Scientist: The binder covers a mostly helical face of the target, with loops along one edge. The target is a Roadblock/LAMTOR2 domain-containing protein from a Gammaproteobacteria bacterium: MSQKIADVLSGFIEINGVKSVALVGRDGFVIESVTTEQVDMEALGAMVATAIGTTELLGKEFNLGPLSQYLVEFDNGKVIITSVGNDILALFADADTVIGGVRFAVKKRLDELLEVL

The starting design is an 81-residue minibinder: SVSFESLQNLVSMVAFMFDYAMKRTKNEDFKEQLVDSLSKIKDVLDELEDDRDDDKLQKKFFKYVRKFNALINKVKDDLDN

The predicted pose of the binder on its target:
């Protein structure tokens, strides 16, 4: 099961500019990850889940409905996070990555990821 | 390992979610579990202040954060119903 998940996640790494991809439980447990860099995945998982958790409270407070995507641009990179079932898919990409292309590629692969969960 | 300042900032975000849940839940078991869970995170942060780069302590810290997130998600789901 985790090998099938890893195979699907490898497809996300092939997206131009994407350096790391992690499938993370809503509590921060890293279900599976594929990365081209050295990453502390336990820290990544916990931090991603906590950030999403606080953002969800923002949505509840202002009646915005469920969180769909979390997109953040930093000087040196971009973070794209989307919900996958009850889990979180987090992508870390280069600063010059075109987000529209990543969102499109993610959308194409989400059904495949859901099938192996 | 991550910097101690990053861990402190993470605890601040955890505390925000804790306060939100404590003010809204009517479930006394959830309140007790939330207090216990936050206490465990703060205790490990206190230990880390003296040994900031200890990998075992940081893994323990993130484990407790994950347990808190699991609990807060249950509280959030209960509040939606």
């Amino acid at each position: 099961m985790s090998q099938k998940i890893a195979d699907v996640l490898s497809g996300f790494i092939e997206i131009n500019g994407v350096k790391s991809v992690a499938l993370v439980g809503r509590d921060g447990f890293v279900i599976e990850s594929v990365t081209t860099e050295q990453v502390d995945m336990e820290a990544l998982g916990a931090m991603v889940a906590t950030a999403i958790g606080t953002t969800e409270l923002l949505g509840k407070e202002f009646n915005l409905g469920p969180l769909s995507q979390y997109l953040v641009e930093f000087d040196n990179g971009k973070v794209i996070i989307t919900s996958v079932g009850n889990d979180i898919l987090a992508l870390f990409a280069d600063a010059d990555t075109v987000i529209g292309g990543v969102r499109f590629a993610v959308k194409k692969r989400l059904d495949e990821l859901l099938e192996v969960l | 390992s991550v910097s101690f300042e990053s861990l402190q900032n993470l605890v601040s975000m955890v505390a925000f979610m804790f306060d939100y849940a404590m003010k809204r839940t009517k479930n006394e078991d959830f309140k007790e579990q939330l207090v216990d869970s936050l206490s465990k995170i703060k205790d490990v942060l206190d230990e880390l202040e003296d040994d900031r780069d200890d990998d075992k302590l940081q893994k323990k810290f993130f484990k407790y954060v994950r347990k808190f997130n699991a609990l807060i998600n249950k509280v959030k789901d209960d509040l939606d119903n």

Colleague: All structures and binding effects here are computed, not observed. The binder's first helix lies against target M47, T50, T54 and L57. Its third helix reaches the target's R26 to F29 loop and charged residues including E42, E56 and K60.

Scientist: One candidate combines V2->A, A70->Q and N73->H. V2 rests on target M47, A70 grazes target D27, and N73 hydrogen-bonds to the backbone of target R26. Is affinity likely to rise or fall?

Colleague: It is predicted to fall, and no reliable binding pose emerges. The mutations come together, so none can be singled out.

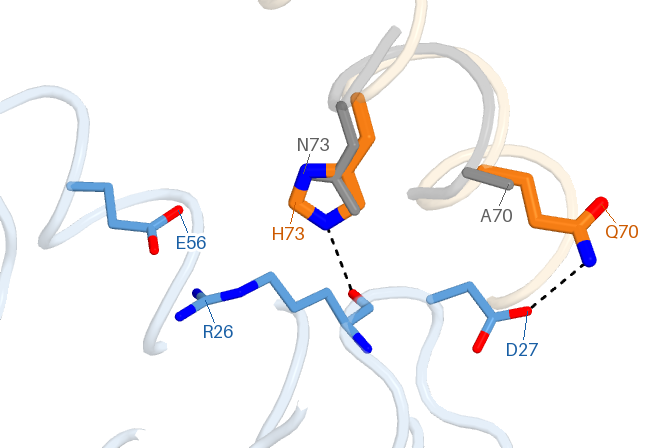
N73->H and A70->Q near target R26, D27 and E56, with old side chains gray, new ones orange and target residues blue. These views use one predicted model apiece and draw its polar contacts as dashes; the text goes by what most predictions agree on, which may be fewer bonds.

Scientist: Do M13->H, R24->K and V65->T improve on the reference, our best design so far? M13 contacts target T50, A51 and T54, R24 pairs with target E61, and V65 brushes target A46 and T50.

Colleague: No, predicted affinity is poorer, and the binder's placement is uncertain. Making two nonpolar positions more polar may contribute.

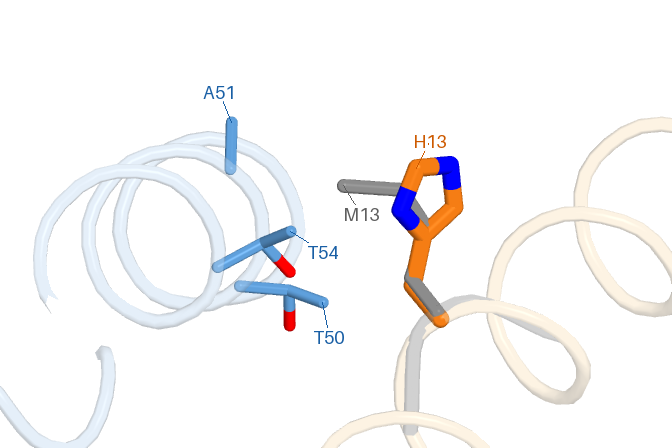
M13->H beside target T50, A51 and T54.

Scientist: R66 lies against target D27, G28 and F29. Is R66->H an upgrade?

Colleague: It's a predicted downgrade, without a dependable pose. Histidine is shorter and mostly neutral, so it may lack the reach and charge that suit this acidic neighborhood.

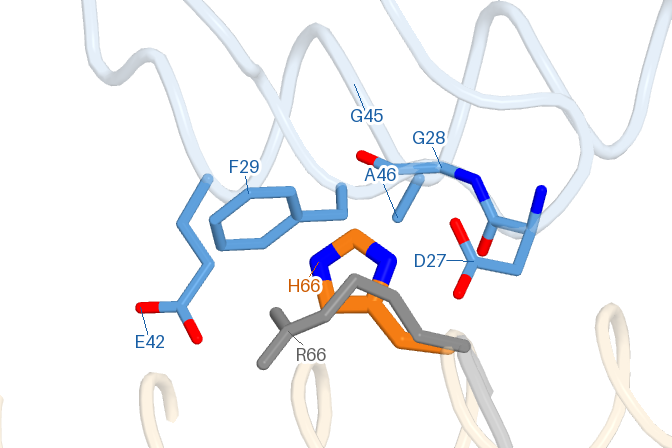
R66->H with target D27, G28, F29, E42, G45 and A46.

Scientist: F62 sits on target A43 and A46. Does F62->L gain or lose affinity?

Colleague: Likely neither. Leucine contacts target E42 and A43, and the binder's N-terminus gains contacts while its M13 leaves target A51. The aromatic ring seems dispensable, but the reference stays.

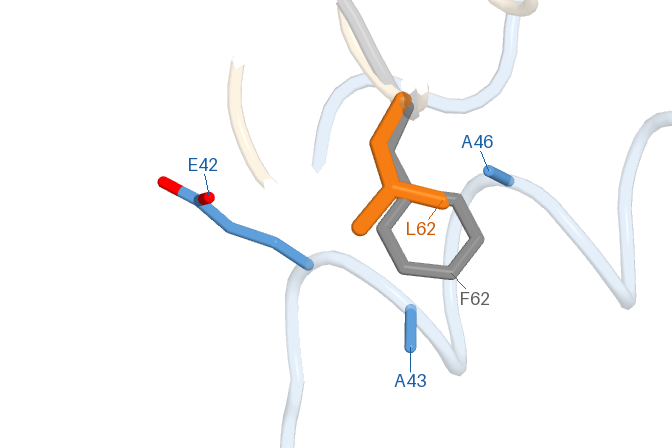
F62->L beside target E42, A43 and A46.

Scientist: Do S6->A, L10->Q and R66->H together bind better? S6 skims target M47, L10 presses on target M47 and T50, and R66 meets the target loop.

Colleague: No, affinity is expected to be poorer, with no convincing complex. R66->H does that alone, so we learn little about the others.

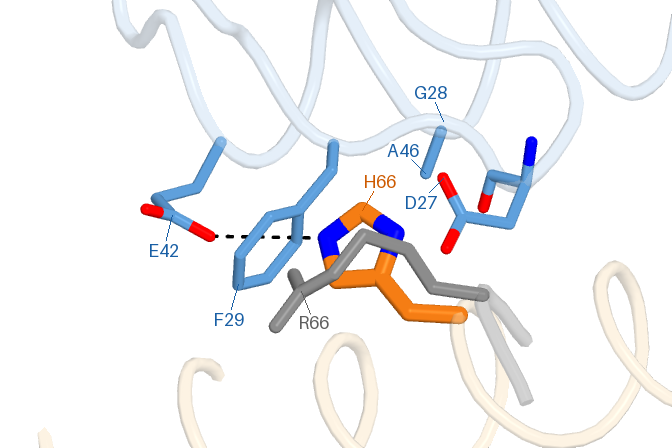
R66->H with target D27, G28, F29, E42 and A46.

Scientist: V2, S6 and L10 all lie near target M47. Is combining V2->M, S6->A and L10->K an upgrade?

Colleague: A predicted downgrade, with no settled pose. A charge against methionine is a plausible cost, though the lysine isn't tested alone.

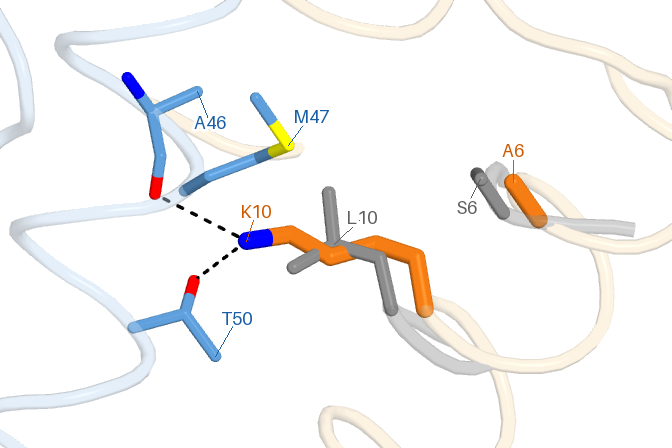
L10->K and S6->A near target A46, M47 and T50.

Scientist: How would you assess N73->Y, replacing the side chain that bonds to target R26's backbone?

Colleague: Likely to lose affinity, and the binder finds no clear position. A bulky ring probably cannot reproduce the small amide's hydrogen bond.

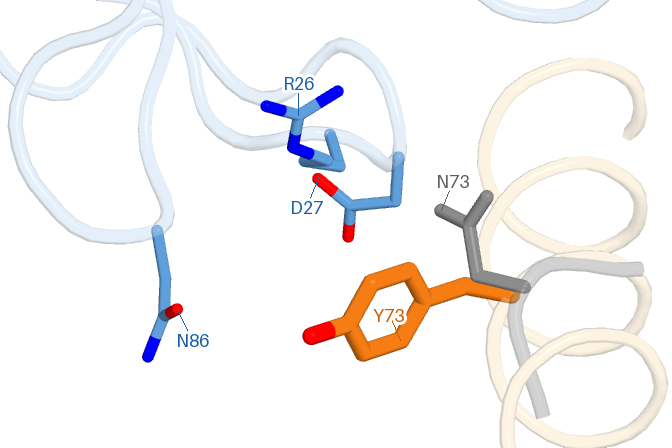
N73->Y near target R26, D27 and N86.

Scientist: M17 lies across target T50, G53, T54 and L57. Does M17->Q give better affinity?

Colleague: Yes, far better in the prediction, and this becomes the reference. Glutamine still contacts target G53, T54 and L57, and adds hydrogen bonds to T54 and the T50 backbone, although binder M13 leaves target A51. It apparently fills much the same space as methionine while satisfying polar groups there.

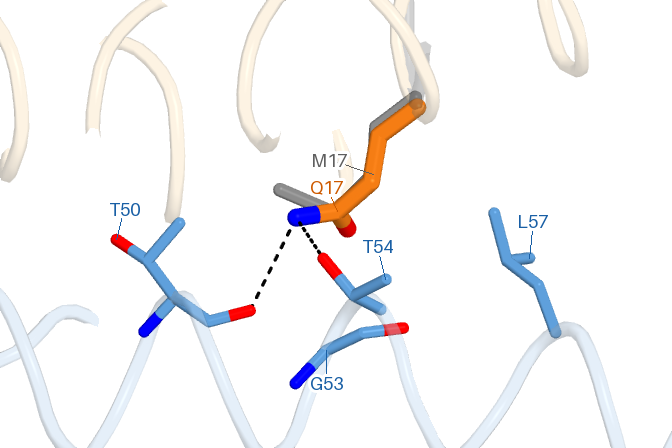
M17->Q among target T50, G53, T54 and L57.

Scientist: Is N73->K an upgrade, again changing the partner of target R26's backbone?

Colleague: It's a large predicted downgrade. Lysine touches R26 without the hydrogen bond, and binder K76 loses its salt bridge to target E56. As with tyrosine, the missing amide is a likely cause, and a positive charge beside arginine may add to it.

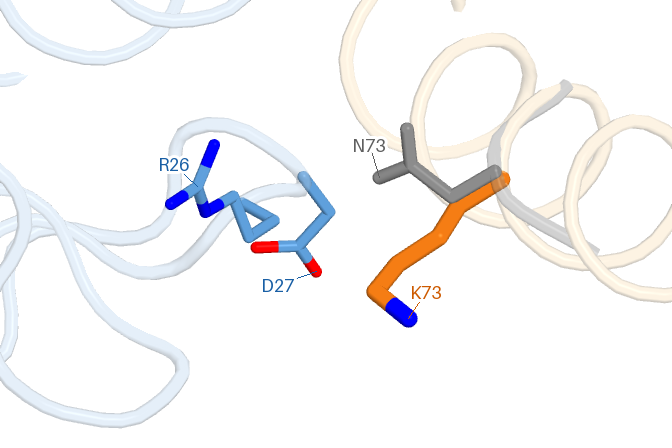
K59's helix neighbor N73->K beside target R26 and D27.

Scientist: In the current reference, K59 only grazes target E42. Does K59->R gain or lose?

Colleague: It's likely to gain affinity, and we carry it forward. Arginine forms salt bridges with target D40 and E42, probably because its broad charged tip can span both. Binder R66 also pairs with E42, and binder S1's backbone bonds to D40.

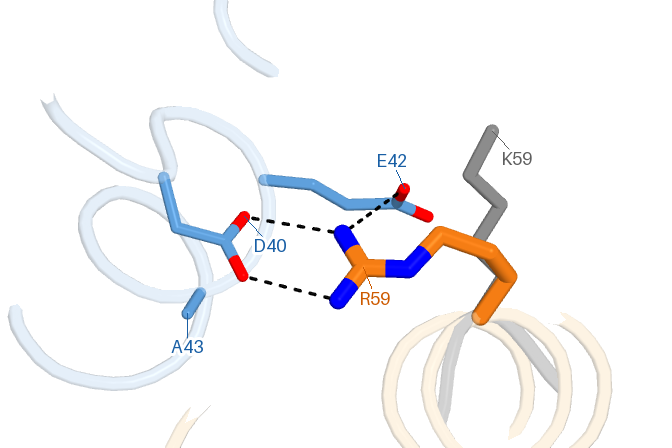
K59->R near target D40, E42 and A43.

Scientist: Do V2->I, Y20->W and E47->L beat that reference? V2 touches target M47, Y20 rests on target L57, and the binder's E47 has no lasting target contact.

Colleague: Yes, predicted affinity is better, and all three are kept. I2 shifts to target A43, W20 covers target L57 and K60, and L47 stays off the interface. Some contacts go, including binder R24's salt bridge to target E61. The larger ring may help, but the credit can't be divided.

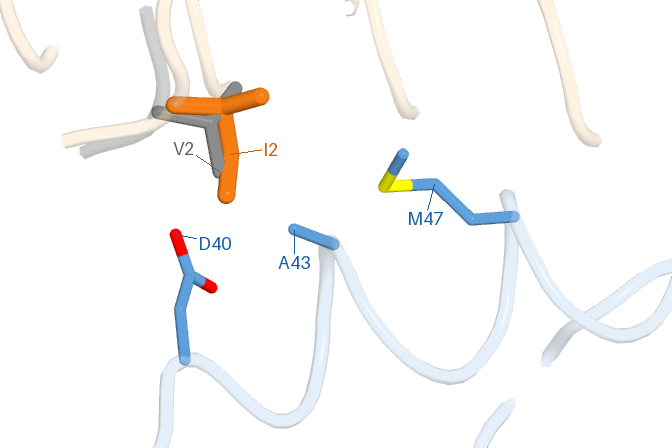
V2->I near target D40, A43 and M47.

Scientist: L10 still leans on target M47 and T50. Is L10->G an upgrade?

Colleague: No, a predicted downgrade, even with binder R24's salt bridge restored. Glycine scarcely reaches target T50. It probably leaves a gap in the nonpolar packing, and it tends to destabilize helices.

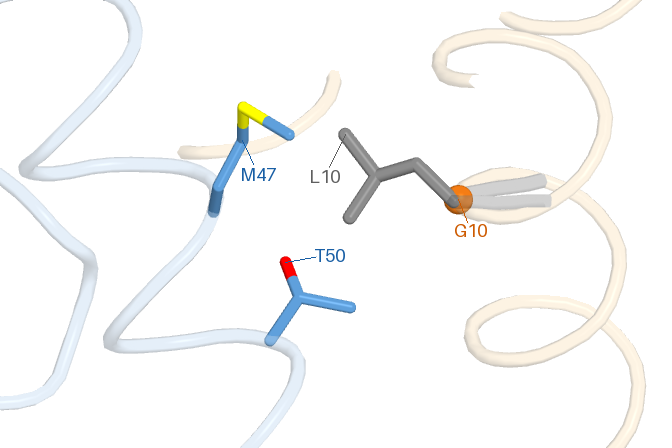
L10->G beside target M47 and T50.

Scientist: K63 makes only a glancing contact with target E42. What do you expect from K63->R?

Colleague: Affinity probably holds, so the reference stands. Arginine is just as peripheral, which suggests this swap pays only where an acidic partner is within good reach.

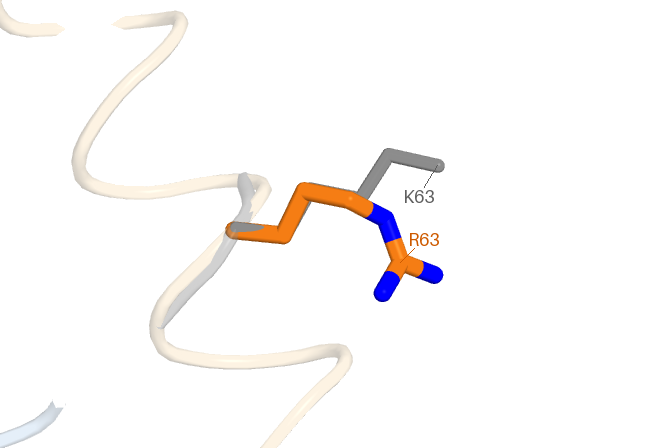
K63->R, with no target residue close enough to draw.

Scientist: Do I2->V, N73->L and K76->A give better affinity? I2 touches target A43, and N73 bonds to target R26. K76 bonds to target G53's backbone, pairs with E56 and lies along L57 and K60.

Colleague: No, predicted affinity is far poorer. V2 returns to target M47, L73 touches target R26 and D27 without hydrogen bonding, and A76 hardly reaches target K60. Binder D77 also loses its salt bridge to R26. The lost polar contacts are the likely cause, though each mutation's share is unknown.

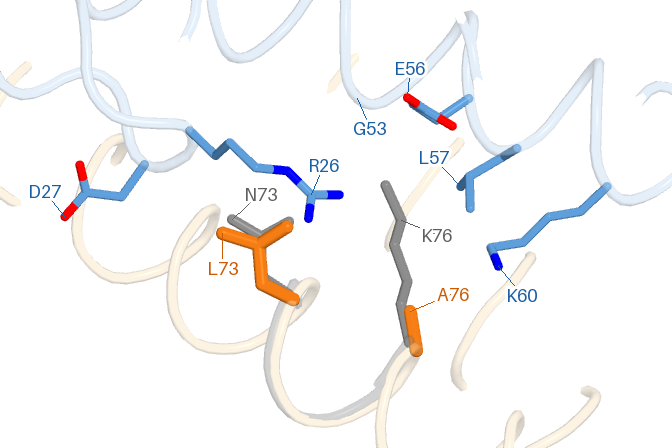
K76->A and N73->L with target R26, D27, G53, E56, L57 and K60.

Scientist: Is combining M13->A, Q17->L and R66->Y an upgrade? M13 touches target T50, Q17 bonds to target T50 and T54, and R66 contacts target G28 and F29 while pairing with E42.

Colleague: It's a steep predicted downgrade, with no trustworthy pose. Leucine cannot make glutamine's hydrogen bonds and tyrosine lacks arginine's charge, so several losses may add up.

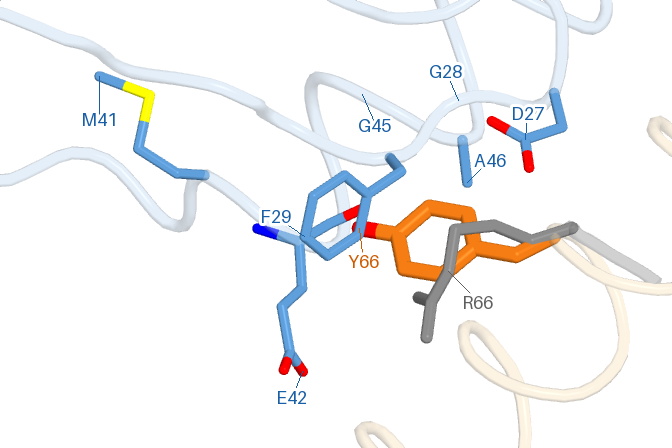
R66->Y with target D27, G28, F29, M41, E42, G45 and A46.

Scientist: I2 rests on target A43. Does I2->Q gain or lose affinity?

Colleague: Likely neither, so isoleucine stays. Glutamine contacts target A43 and M47, and binder F62 also reaches M47, without a clear benefit. This loop position seems tolerant.

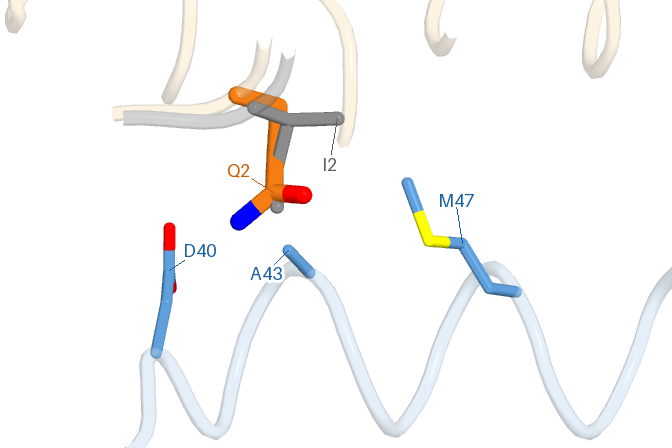
I2->Q near target D40, A43 and M47.

Scientist: Which design comes out best overall?

Colleague: The one carrying V2->I, M17->Q, Y20->W, E47->L and K59->R. It has a confidently modelled interface and far better predicted binding than the start. Its sequence is: SISFESLQNLVSMVAFQFDWAMKRTKNEDFKEQLVDSLSKIKDVLDLLEDDRDDDKLQRKFFKYVRKFNALINKVKDDLDN

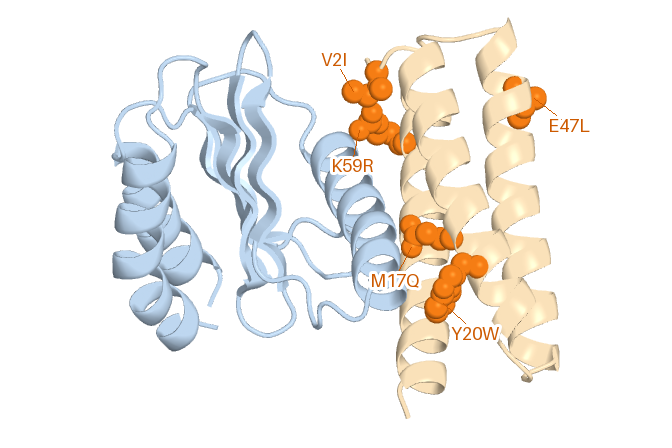
The final complex, with the target pale blue, the binder pale orange and side chains that differ from the start as orange spheres.

Scientist: So what does this target want from a binder?

Colleague: The predictions favor nonpolar packing with well-placed polar groups. On the first helix, they favor glutamine at binder position 17, bonding to target T50 and T54, and leucine at 10 against target M47. Tryptophan at 20 fits over target L57 and K60, though its own benefit is unresolved.

On the third helix, they favor arginines at 59 and 66 facing the acidic patch around target E42, and asparagine at 73 for the backbone of target R26. Binder N69, K76, D77 and D80 supply further polar contacts but are not tested individually. Position 62 accepts leucine or phenylalanine, and 2 and 63 show some freedom. The changes to avoid are stripping the side chain at 10, giving up the arginine at 66, and trading the amide at 73 for a bulky or positive group.